Target, a MarR family transcriptional regulator from Anaerotruncus: MSDVNDAIRLDWALHALQKQCLARLFFNHSIHFGQPPLLCTIKKLGSCSQNELARTLNVSPASIAVSLKRMEKSGYIQKMHDPNDLRSNRIALTAAGQEAACWSEDVLRDVTRQKFAGFTEEECGQLMHFFARMQQNLIDYKNQLETE

Starting binder, a 73-residue minibinder: SVKDRAFDIYAEKMDDYDDPEDLIFEVLKQLLEEGSATVEELLDLAKYALKKQVLDEEEYEKLKKKVLEVAGQ

This is the structural model for those sequences.
């Protein structure tokens, strides 16, 4: 039982350390931490409305509006009138926004891979098995909660 | 260091704030409340955020005023 509590503490500590690495990297690249999910989503969509972004990211329209206004001032996005609906705007990345999105994707990937530095193939395989077991436990628990 | 502690707090709070000015103010306020930083160090950190272009000049000036207010100056 104490071993499970220690594992839980380490899991939370790993998440905190990963966030600390990301915070430094994004801050030192002049990227507010809230921007990478938006940058990456707009890049994937190519062109989108504010409502599409809010739905895709499962966040409030007010939160999206604040972030988009800042991203526009930073030169990462541009807004264009929708030629088929003058009441709505399309949002797309600028060249700078595209570069920031790609950089953000690379940073997220690199920080995650640093956690696994020095792991053998066998160790990665065992870790995958442990993660799969935890995933199934939470799926089962979530299903229990939905049934009751 | 004060900057290292600031980044730790920043990382803890960053998911809770959409506006970097609000986030950085809360970081600096916590450093003050903890006794981890002097007012001068808080102002240096605010200036560092401007240098890194996380804040623009207008946001930096507003942040500076708010920091001085909570520090009783």
């Amino acid at each position: 039982m104490s071993d499970v509590n220690d594992a839980i503490r380490l899991d939370w500590a790993l998440h905190a350390l990963q966030k600390q690495c990301l915070a430094r990297l994004f801050f030192n690249h002049s990227i507010h931490f809230g921007q990478p999910p938006l940058l990456c989503t707009i890049k994937k969509l190519g062109s989108c409305s504010q409502n599409e972004l809010a739905r895709t990211l499962n966040v409030s329209p007010a939160s999206i509006a604040v972030s988009l206004k800042r991203m526009e001032k930073s030169g990462y996005i541009q807004k264009m009138h929708d030629p088929n609906d003058l009441r709505s705007n399309r949002i797309a990345l600028t060249a700078a926004g595209q570069e920031a999105a790609c950089w953000s994707e690379d940073v997220l990937r690199d920080v995650t891979r640093q956690k696994f530095a020095g792991f053998t193939e066998e160790e990665c395989g065992q870790l995958m098995h442990f993660f799969a077991r935890m995933q199934q436990n939470l799926i089962d628990y979530k299903n229990q909660l939905e049934t009751e | 260091s004060v900057k290292d502690r600031a980044f730790d707090i920043y990382a803890e709070k960053m998911d809770d704030y959409d506006d970097p000015e609000d986030l950085i103010f809360e970081v600096l306020k916590q450093l003050l409340e903890e006794g981890s930083a002097t007012v001068e160090e808080l102002l240096d950190l605010a200036k560092y955020a401007l240098k890194k272009q996380v804040l623009d000049e207008e946001e930096y000036e507003k942040l500076k005023k708010k920091v001085l207010e909570v520090a009783g100056q």

The site centres on a helical stretch of the target, where A23 and F27 offer nonpolar surface among K19, Q20, R24 and N28. Beside it lie the target's loop residues S30, H32 and F33, and further helical residues from S63 to K73. The binder meets this surface with its first helix, the following loop and parts of its other three helices.

All structures and binding outcomes here are predictions, with no measurement behind them. Each step makes two replacements in the incumbent, the best design so far, and is judged against it.

## Step 1

With F7I and D15V, the predicted interface is far worse than the incumbent's. Binder F7 lies against the target's R24 and F27, while binder D15 forms a salt bridge with K19. The variant has no reliable pose. Removing both an aromatic face and a charge pair plausibly weakens the first helix's hold, though their shares cannot be separated.

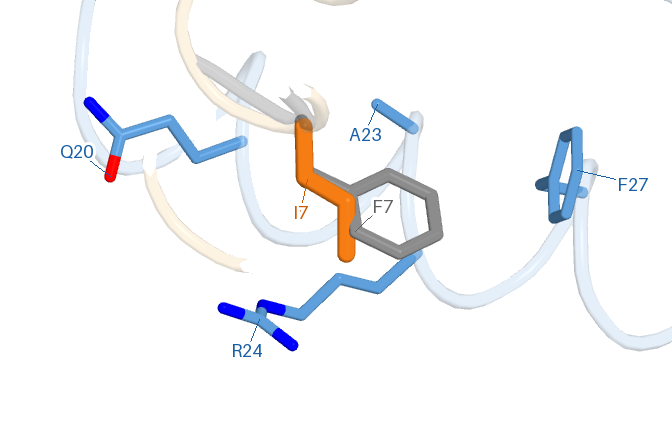
F7I beside target Q20, A23, R24 and F27, with the old side chain gray, the new one orange and target residues blue. The close-ups each come from a single predicted structure, whose polar contacts are dashed; the text follows the consensus of the predictions, so the two can differ.

## Step 2

D8N and M14W leave predicted affinity about level. The larger W14 keeps methionine's contacts with the target's K19, A23 and F33 and adds L22 and F26. However, N8 only rests against the target's Q20, where aspartate made a hydrogen bond, and binder D18 loses its bond to target S63. Gains and losses may cancel, and the incumbent stays.

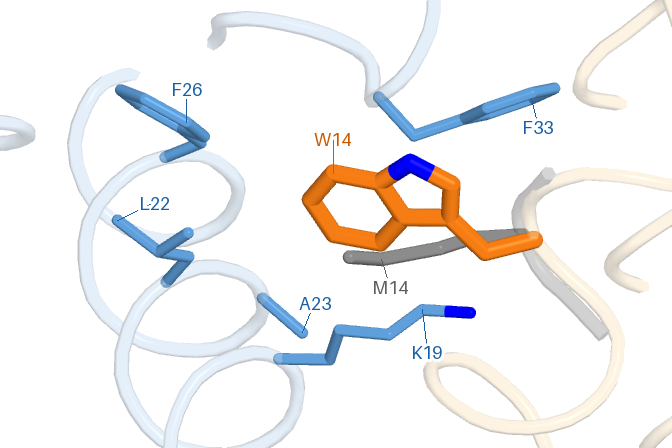
M14W among target K19, L22, A23, F26 and F33.

## Step 3

Given F7L and P20F, the binder is predicted to perform much like the incumbent, which is retained. L7 still covers the target's R24 and F27, and F20 meets H32 and R70 as proline did, so both positions seem to accept another nonpolar shape. Binder D8 gains a salt bridge to target R24, while binder Y10 and M14 each lose some packing.

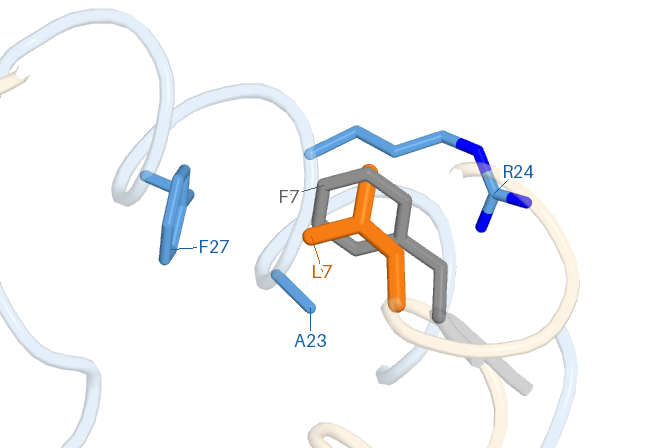
F7L beside target A23, R24 and F27.

## Step 4

With K52E and E59W, engagement with the target likely fades. In the incumbent, K52 lies along the target's F27 and N28 and makes a backbone hydrogen bond with S30, while E59 pairs with R70. The variant cannot be placed with confidence. Glutamate offers less aliphatic surface than lysine, and tryptophan cannot form a salt bridge, so either could be responsible.

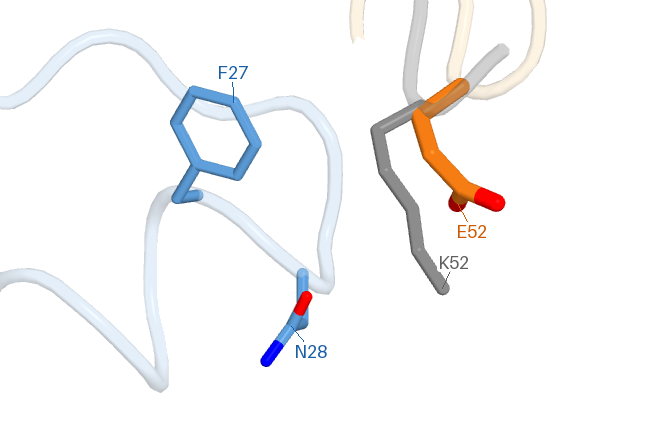
K52E near target F27 and N28, with the variant laid onto the earlier design's pose.

## Step 5

D8N and A11L give a worse predicted interface, with an uncertain pose. Binder A11 sits against the target's K19 and Q20, close enough for a backbone hydrogen bond with K19. Since D8N was also part of a neutral pair in step 2, suspicion falls on leucine, which may be too bulky for this close approach.

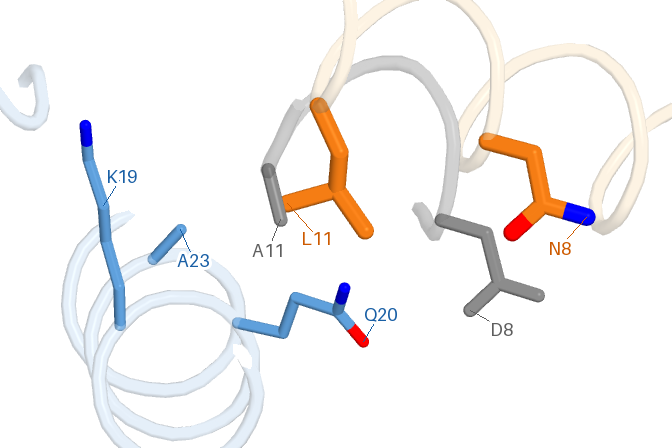
A11L and D8N beside target K19, Q20 and A23.

## Step 6

Under Y10V and D19F, predicted affinity drops sharply, and no dependable pose emerges. Binder Y10 covers the target's A23 and F27, whereas binder D19 only grazes H32. Valine probably cannot fill the ring's place, although exchanging a loop charge for phenylalanine may also cost something.

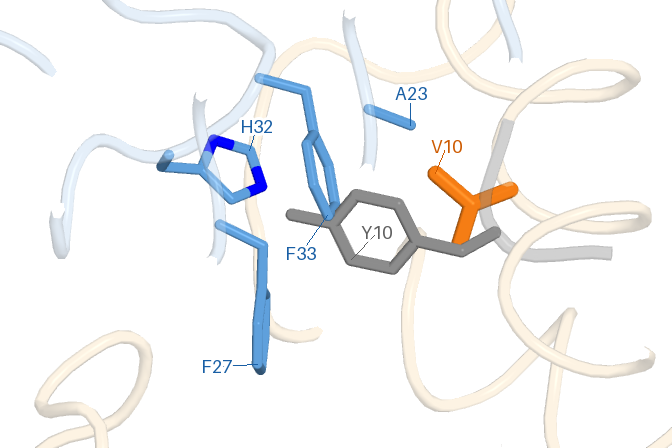
Y10V beside target A23, F27, H32 and F33.

## Step 7

Carrying A11D and M14G, the binder is predicted to underperform the incumbent badly. Its pose is unresolved. Aspartate brings charge into the close fit with the target's K19 and Q20, and glycine removes the side chain that reached K19, A23 and F33. Glycine also tends to destabilize helices, another possible cause.

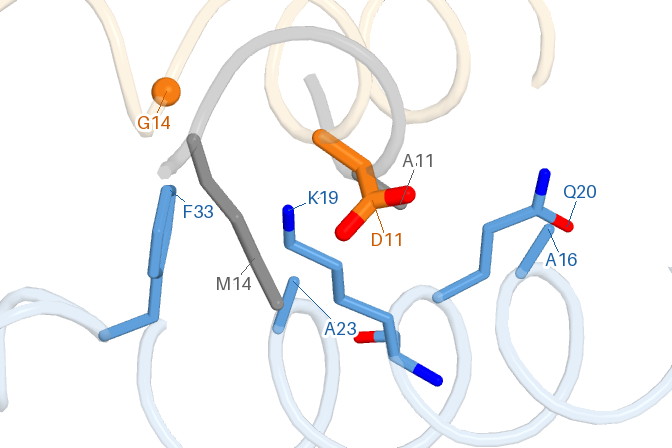
A11D and M14G near target A16, K19, Q20, A23 and F33.

## Step 8

The F7P and D8N variant's engagement likely weakens, and its placement is unclear. The ring that lay on the target's R24 and F27 is gone, along with the aspartate that bonded to Q20. Proline is the likelier cause, since it lacks the backbone NH a helix needs and D8N appeared tolerable in step 2.

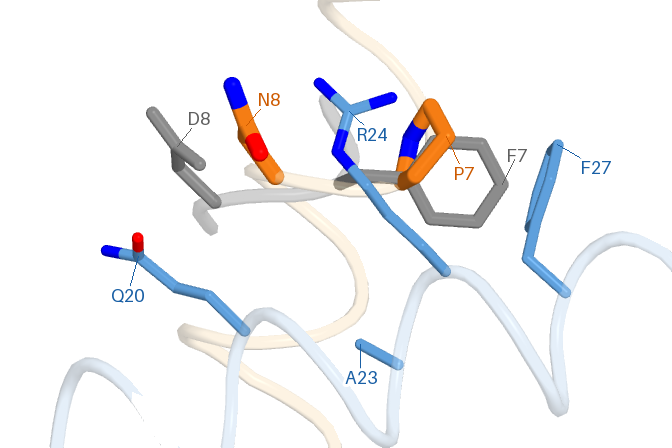
F7P and D8N beside target Q20, A23, R24 and F27.

## Step 9

With D8Q and Y10W, the predicted interface improves, and both replacements are carried forward. W10 meets the target's A23 and F27 as tyrosine did, with a broader ring, while Q8 gives up the hydrogen bond and only brushes Q20. Binder D15 now also touches target F33, and binder E59 adds a salt bridge to target K73. Fuller nonpolar coverage is a plausible explanation, but neither replacement is tested alone.

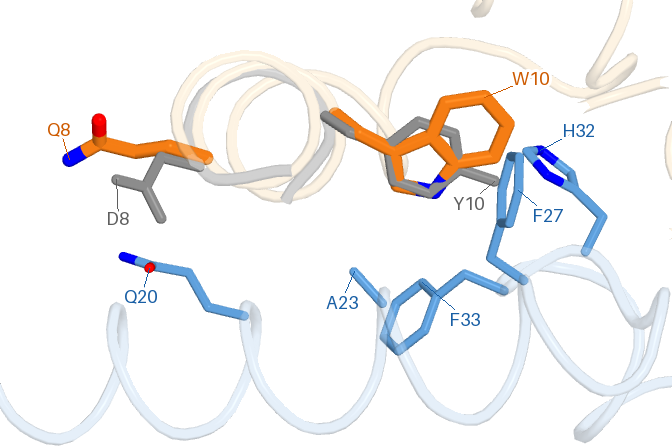
Y10W and D8Q near target Q20, A23, F27, H32 and F33.

## Step 10

L23K and Y48F lower predicted affinity. F48 stays on the target's F27 but lacks the hydroxyl that bonded to N28, and binder K23 loses leucine's faint contact with target H32. Binder Y17 finds the target's G34, L38 and I64, but binder M14 and D15 let go of K19. The pattern suggests a shifted binder whose new contacts do not repay the losses.

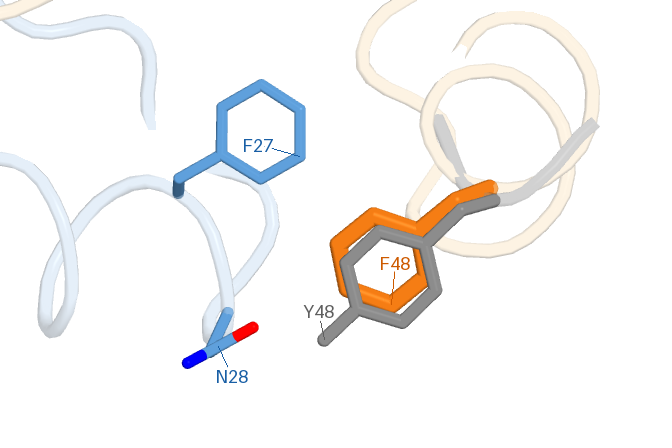
Y48F beside target F27 and N28.

## Step 11

With K3I and V39A, the binder is predicted to outperform the incumbent and takes its place. Binder position 3 only skims the target's R24 before and after, and position 39 has no lasting target contact. The contacts do not explain the gain, though removing a positive charge near an arginine might help.

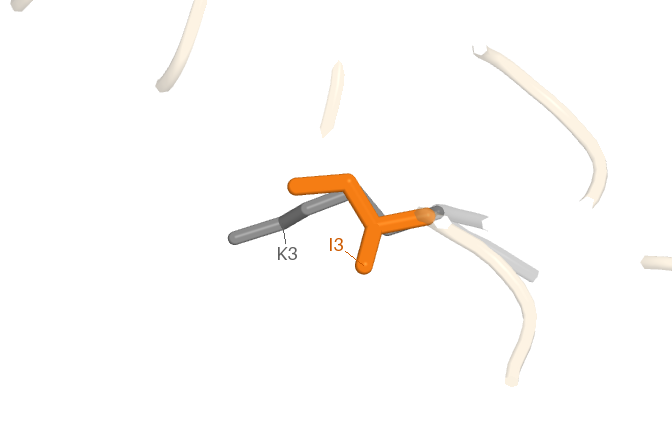
K3I, with no target residue close enough to be drawn.

## Step 12

With I3K and W10Y, engagement likely diminishes. Binder position 3 remains marginal, and Y10 still covers the target's A23 and F27. Binder V54 gains a backbone hydrogen bond with target R70, but binder F7 leaves A23 and E59 loses its bridge to K73. That bridge arrived with W10 and departs with it, hinting at an effect across the interface. The incumbent keeps I3 and W10, though this double reversal cannot rank their importance.

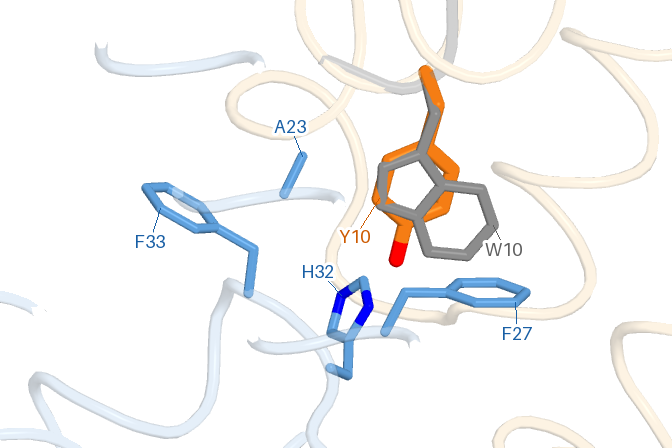
W10Y beside target A23, F27, H32 and F33.

## Step 13

D4E and D56E make the predicted interface far worse, leaving no trustworthy pose. In the incumbent, D4 pairs with the target's R24 and D56 with K73. Each replacement keeps the charge and adds just one methylene, which suggests that side-chain length or local backbone preference matters at one or both positions.

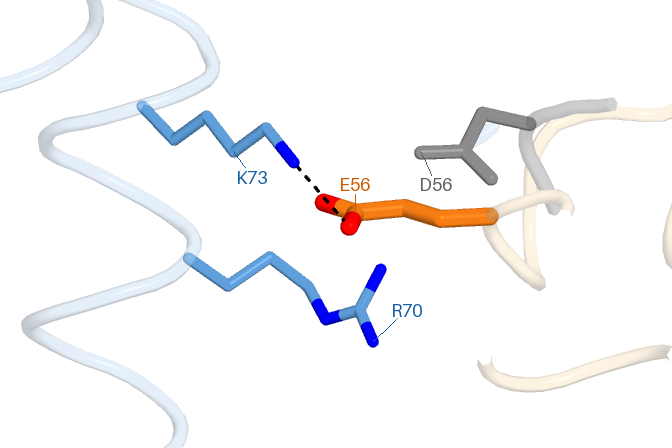
D56E near target R70 and K73.

## Step 14

L50A and Y60F raise predicted affinity, and both enter the incumbent. Neither position makes sustained contact with the target. Yet binder A49 and Q53 now settle against the target's F27, with Q53 also hydrogen bonding to its backbone. Altered packing within the binder may reseat its third helix. The gain comes despite lost contacts, including binder Y48's hydrogen bond to target N28, so that bond appears dispensable.

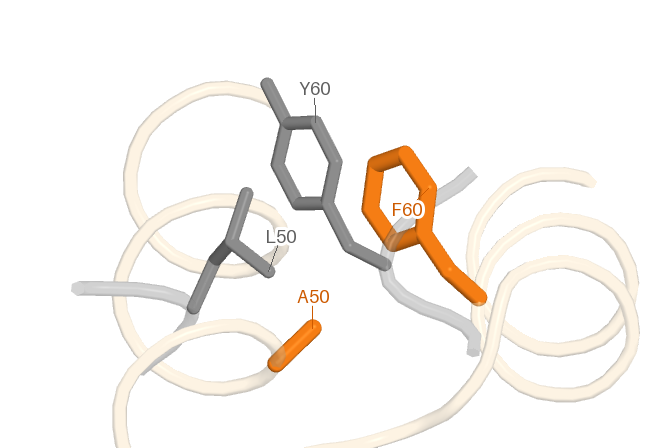
L50A and Y60F, with no target residue close enough to be drawn.

## Step 15

Bearing A11F and Y17Q, the binder is predicted to fall far short of the incumbent. F11 touches the target's Q20 and A23 but loses alanine's packing and backbone hydrogen bond with K19. Q17 loses the backbone bond to target H32, and binder W10, D15 and D18 also shed contacts. As with leucine earlier, bulk at position 11 may wedge the helices apart, although the loop replacement could contribute.

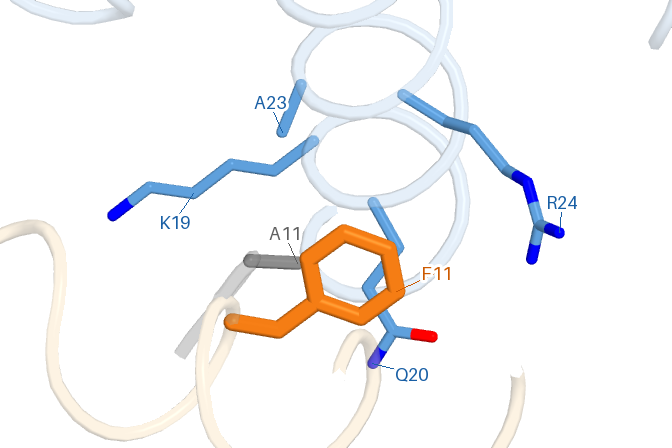
A11F beside target K19, Q20, A23 and R24.

## Step 16

With W10L and L23R, engagement likely falls steeply. L10 still reaches the target's A23 and F27 and adds F33, while binder position 23 moves from target H32 to F33. Binder M14 trades F33 for L22 and F26, and binder A11 loses its backbone bond to K19. A smaller side chain at 10 may let the helix slip, or a charge at 23 may disturb its surroundings.

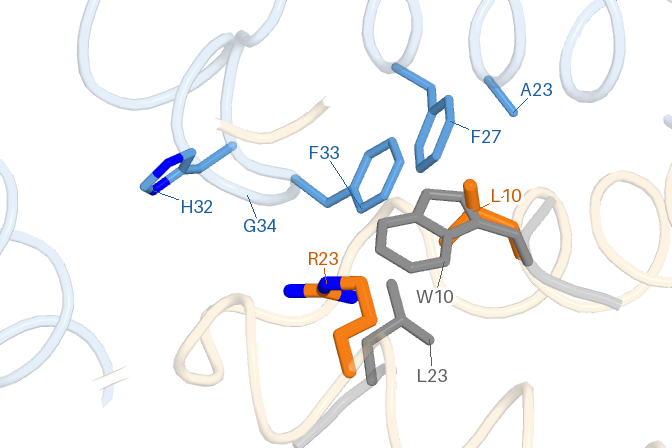
W10L and L23R near target A23, F27, H32, F33 and G34.

## Step 17

P20Y and E59D yield a much poorer predicted interface, with no settled pose. Binder P20 rests on the target's H32 and R70, and E59 bridges to R70 and K73. Phenylalanine at 20 appeared acceptable in step 3, so a ring alone is an unconvincing explanation. The shorter aspartate may fail to reach its partners, though tyrosine's hydroxyl could also interfere.

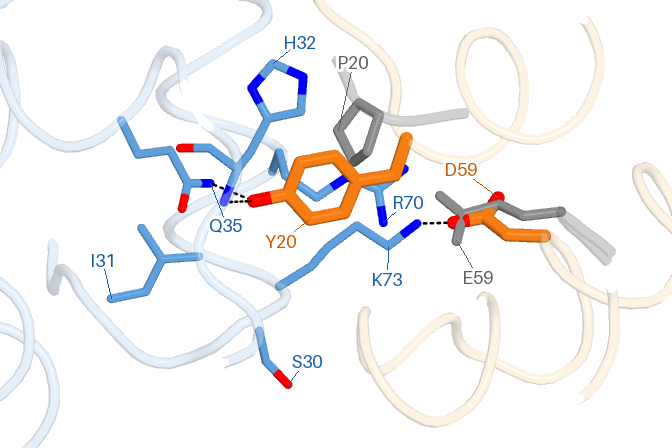
P20Y and E59D near target S30, I31, H32, Q35, R70 and K73.

## Step 18

Under F7L and E59D, predicted affinity falls heavily, and the pose is again indeterminate. Leucine preserved contact with the target's R24 and F27 in step 3, albeit in an earlier binder. E59D is common to this step and the previous one, strengthening the inference that the bridges to target R70 and K73 need glutamate's reach.

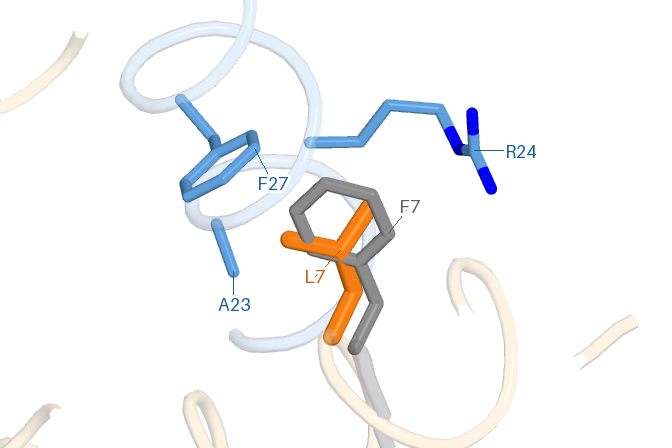
F7L beside target A23, R24 and F27.

## Step 19

With D18M and K52Y, the binder is predicted to do far worse than the incumbent. M18 still touches the target's V66 but loses aspartate's packing and hydrogen bond with S63. Y52 preserves lysine's contacts with target F27, N28 and S30, but neighbouring Q53 loses its bond to the F27 backbone. Either lost polar contact could matter, though the S63 bond also vanished in step 2 without a net penalty.

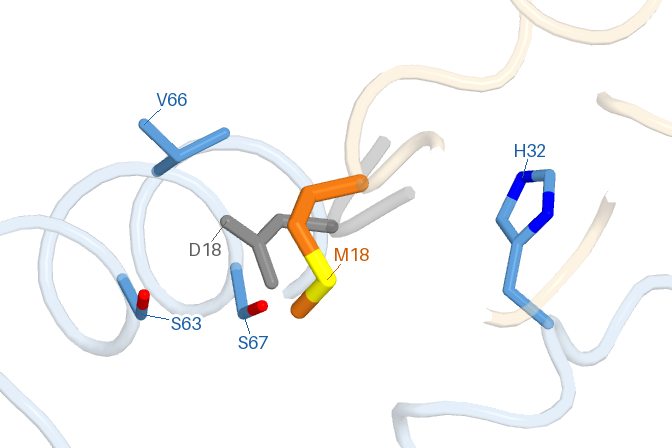
D18M near target H32, S63, V66 and S67.

## The resulting design

The best design is the incumbent from step 14, carrying K3I, D8Q, Y10W, V39A, L50A and Y60F. It is predicted to bind far better than the starting binder, with a confidently modelled interface.

Final binder: SVIDRAFQIWAEKMDDYDDPEDLIFEVLKQLLEEGSATAEELLDLAKYAAKKQVLDEEEFEKLKKKVLEVAGQ

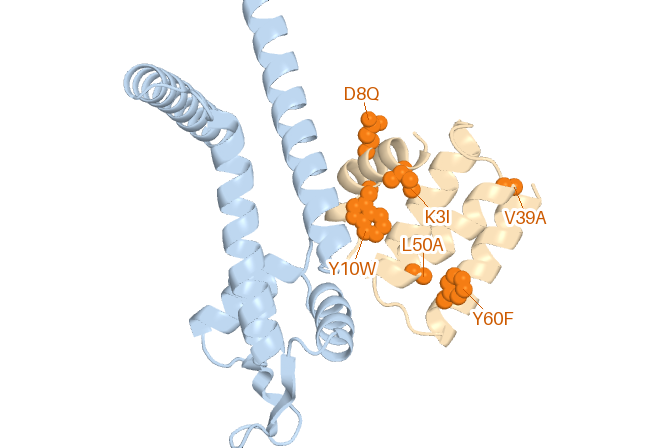
The whole final complex, with the target pale blue, the binder pale orange and side chains that differ from the start as orange spheres.

The predictions favor a nonpolar cover over the target's A23, F27 and F33. That means a large aromatic at binder position 10, preferably tryptophan, phenylalanine or perhaps leucine at 7, and a substantial hydrophobic side chain at 14. Binder Y48, A49, K52 and Q53 complete the enclosure of F27, while alanine at 11 allows a close approach to the target's K19 and Q20.

Around this core, they favor acidic binder residues facing the target's basic ones: D4 with R24, D15 with K19, D19 with R70, D56 with K73, and E59 with both R70 and K73. Binder Y17, P20 and L23 meet the target's H32, and D18 bonds to S63. Positions with little or no target contact also deserve attention, since two of the improving steps change only such residues.

Because replacements come in pairs, the cautions are inferences. The predictions disfavor bulk or charge at binder position 11, smaller aliphatic residues at 10, positive charge at 23, and proline or glycine in the first helix. They also argue against removing or resizing the salt-bridging acids, particularly E59.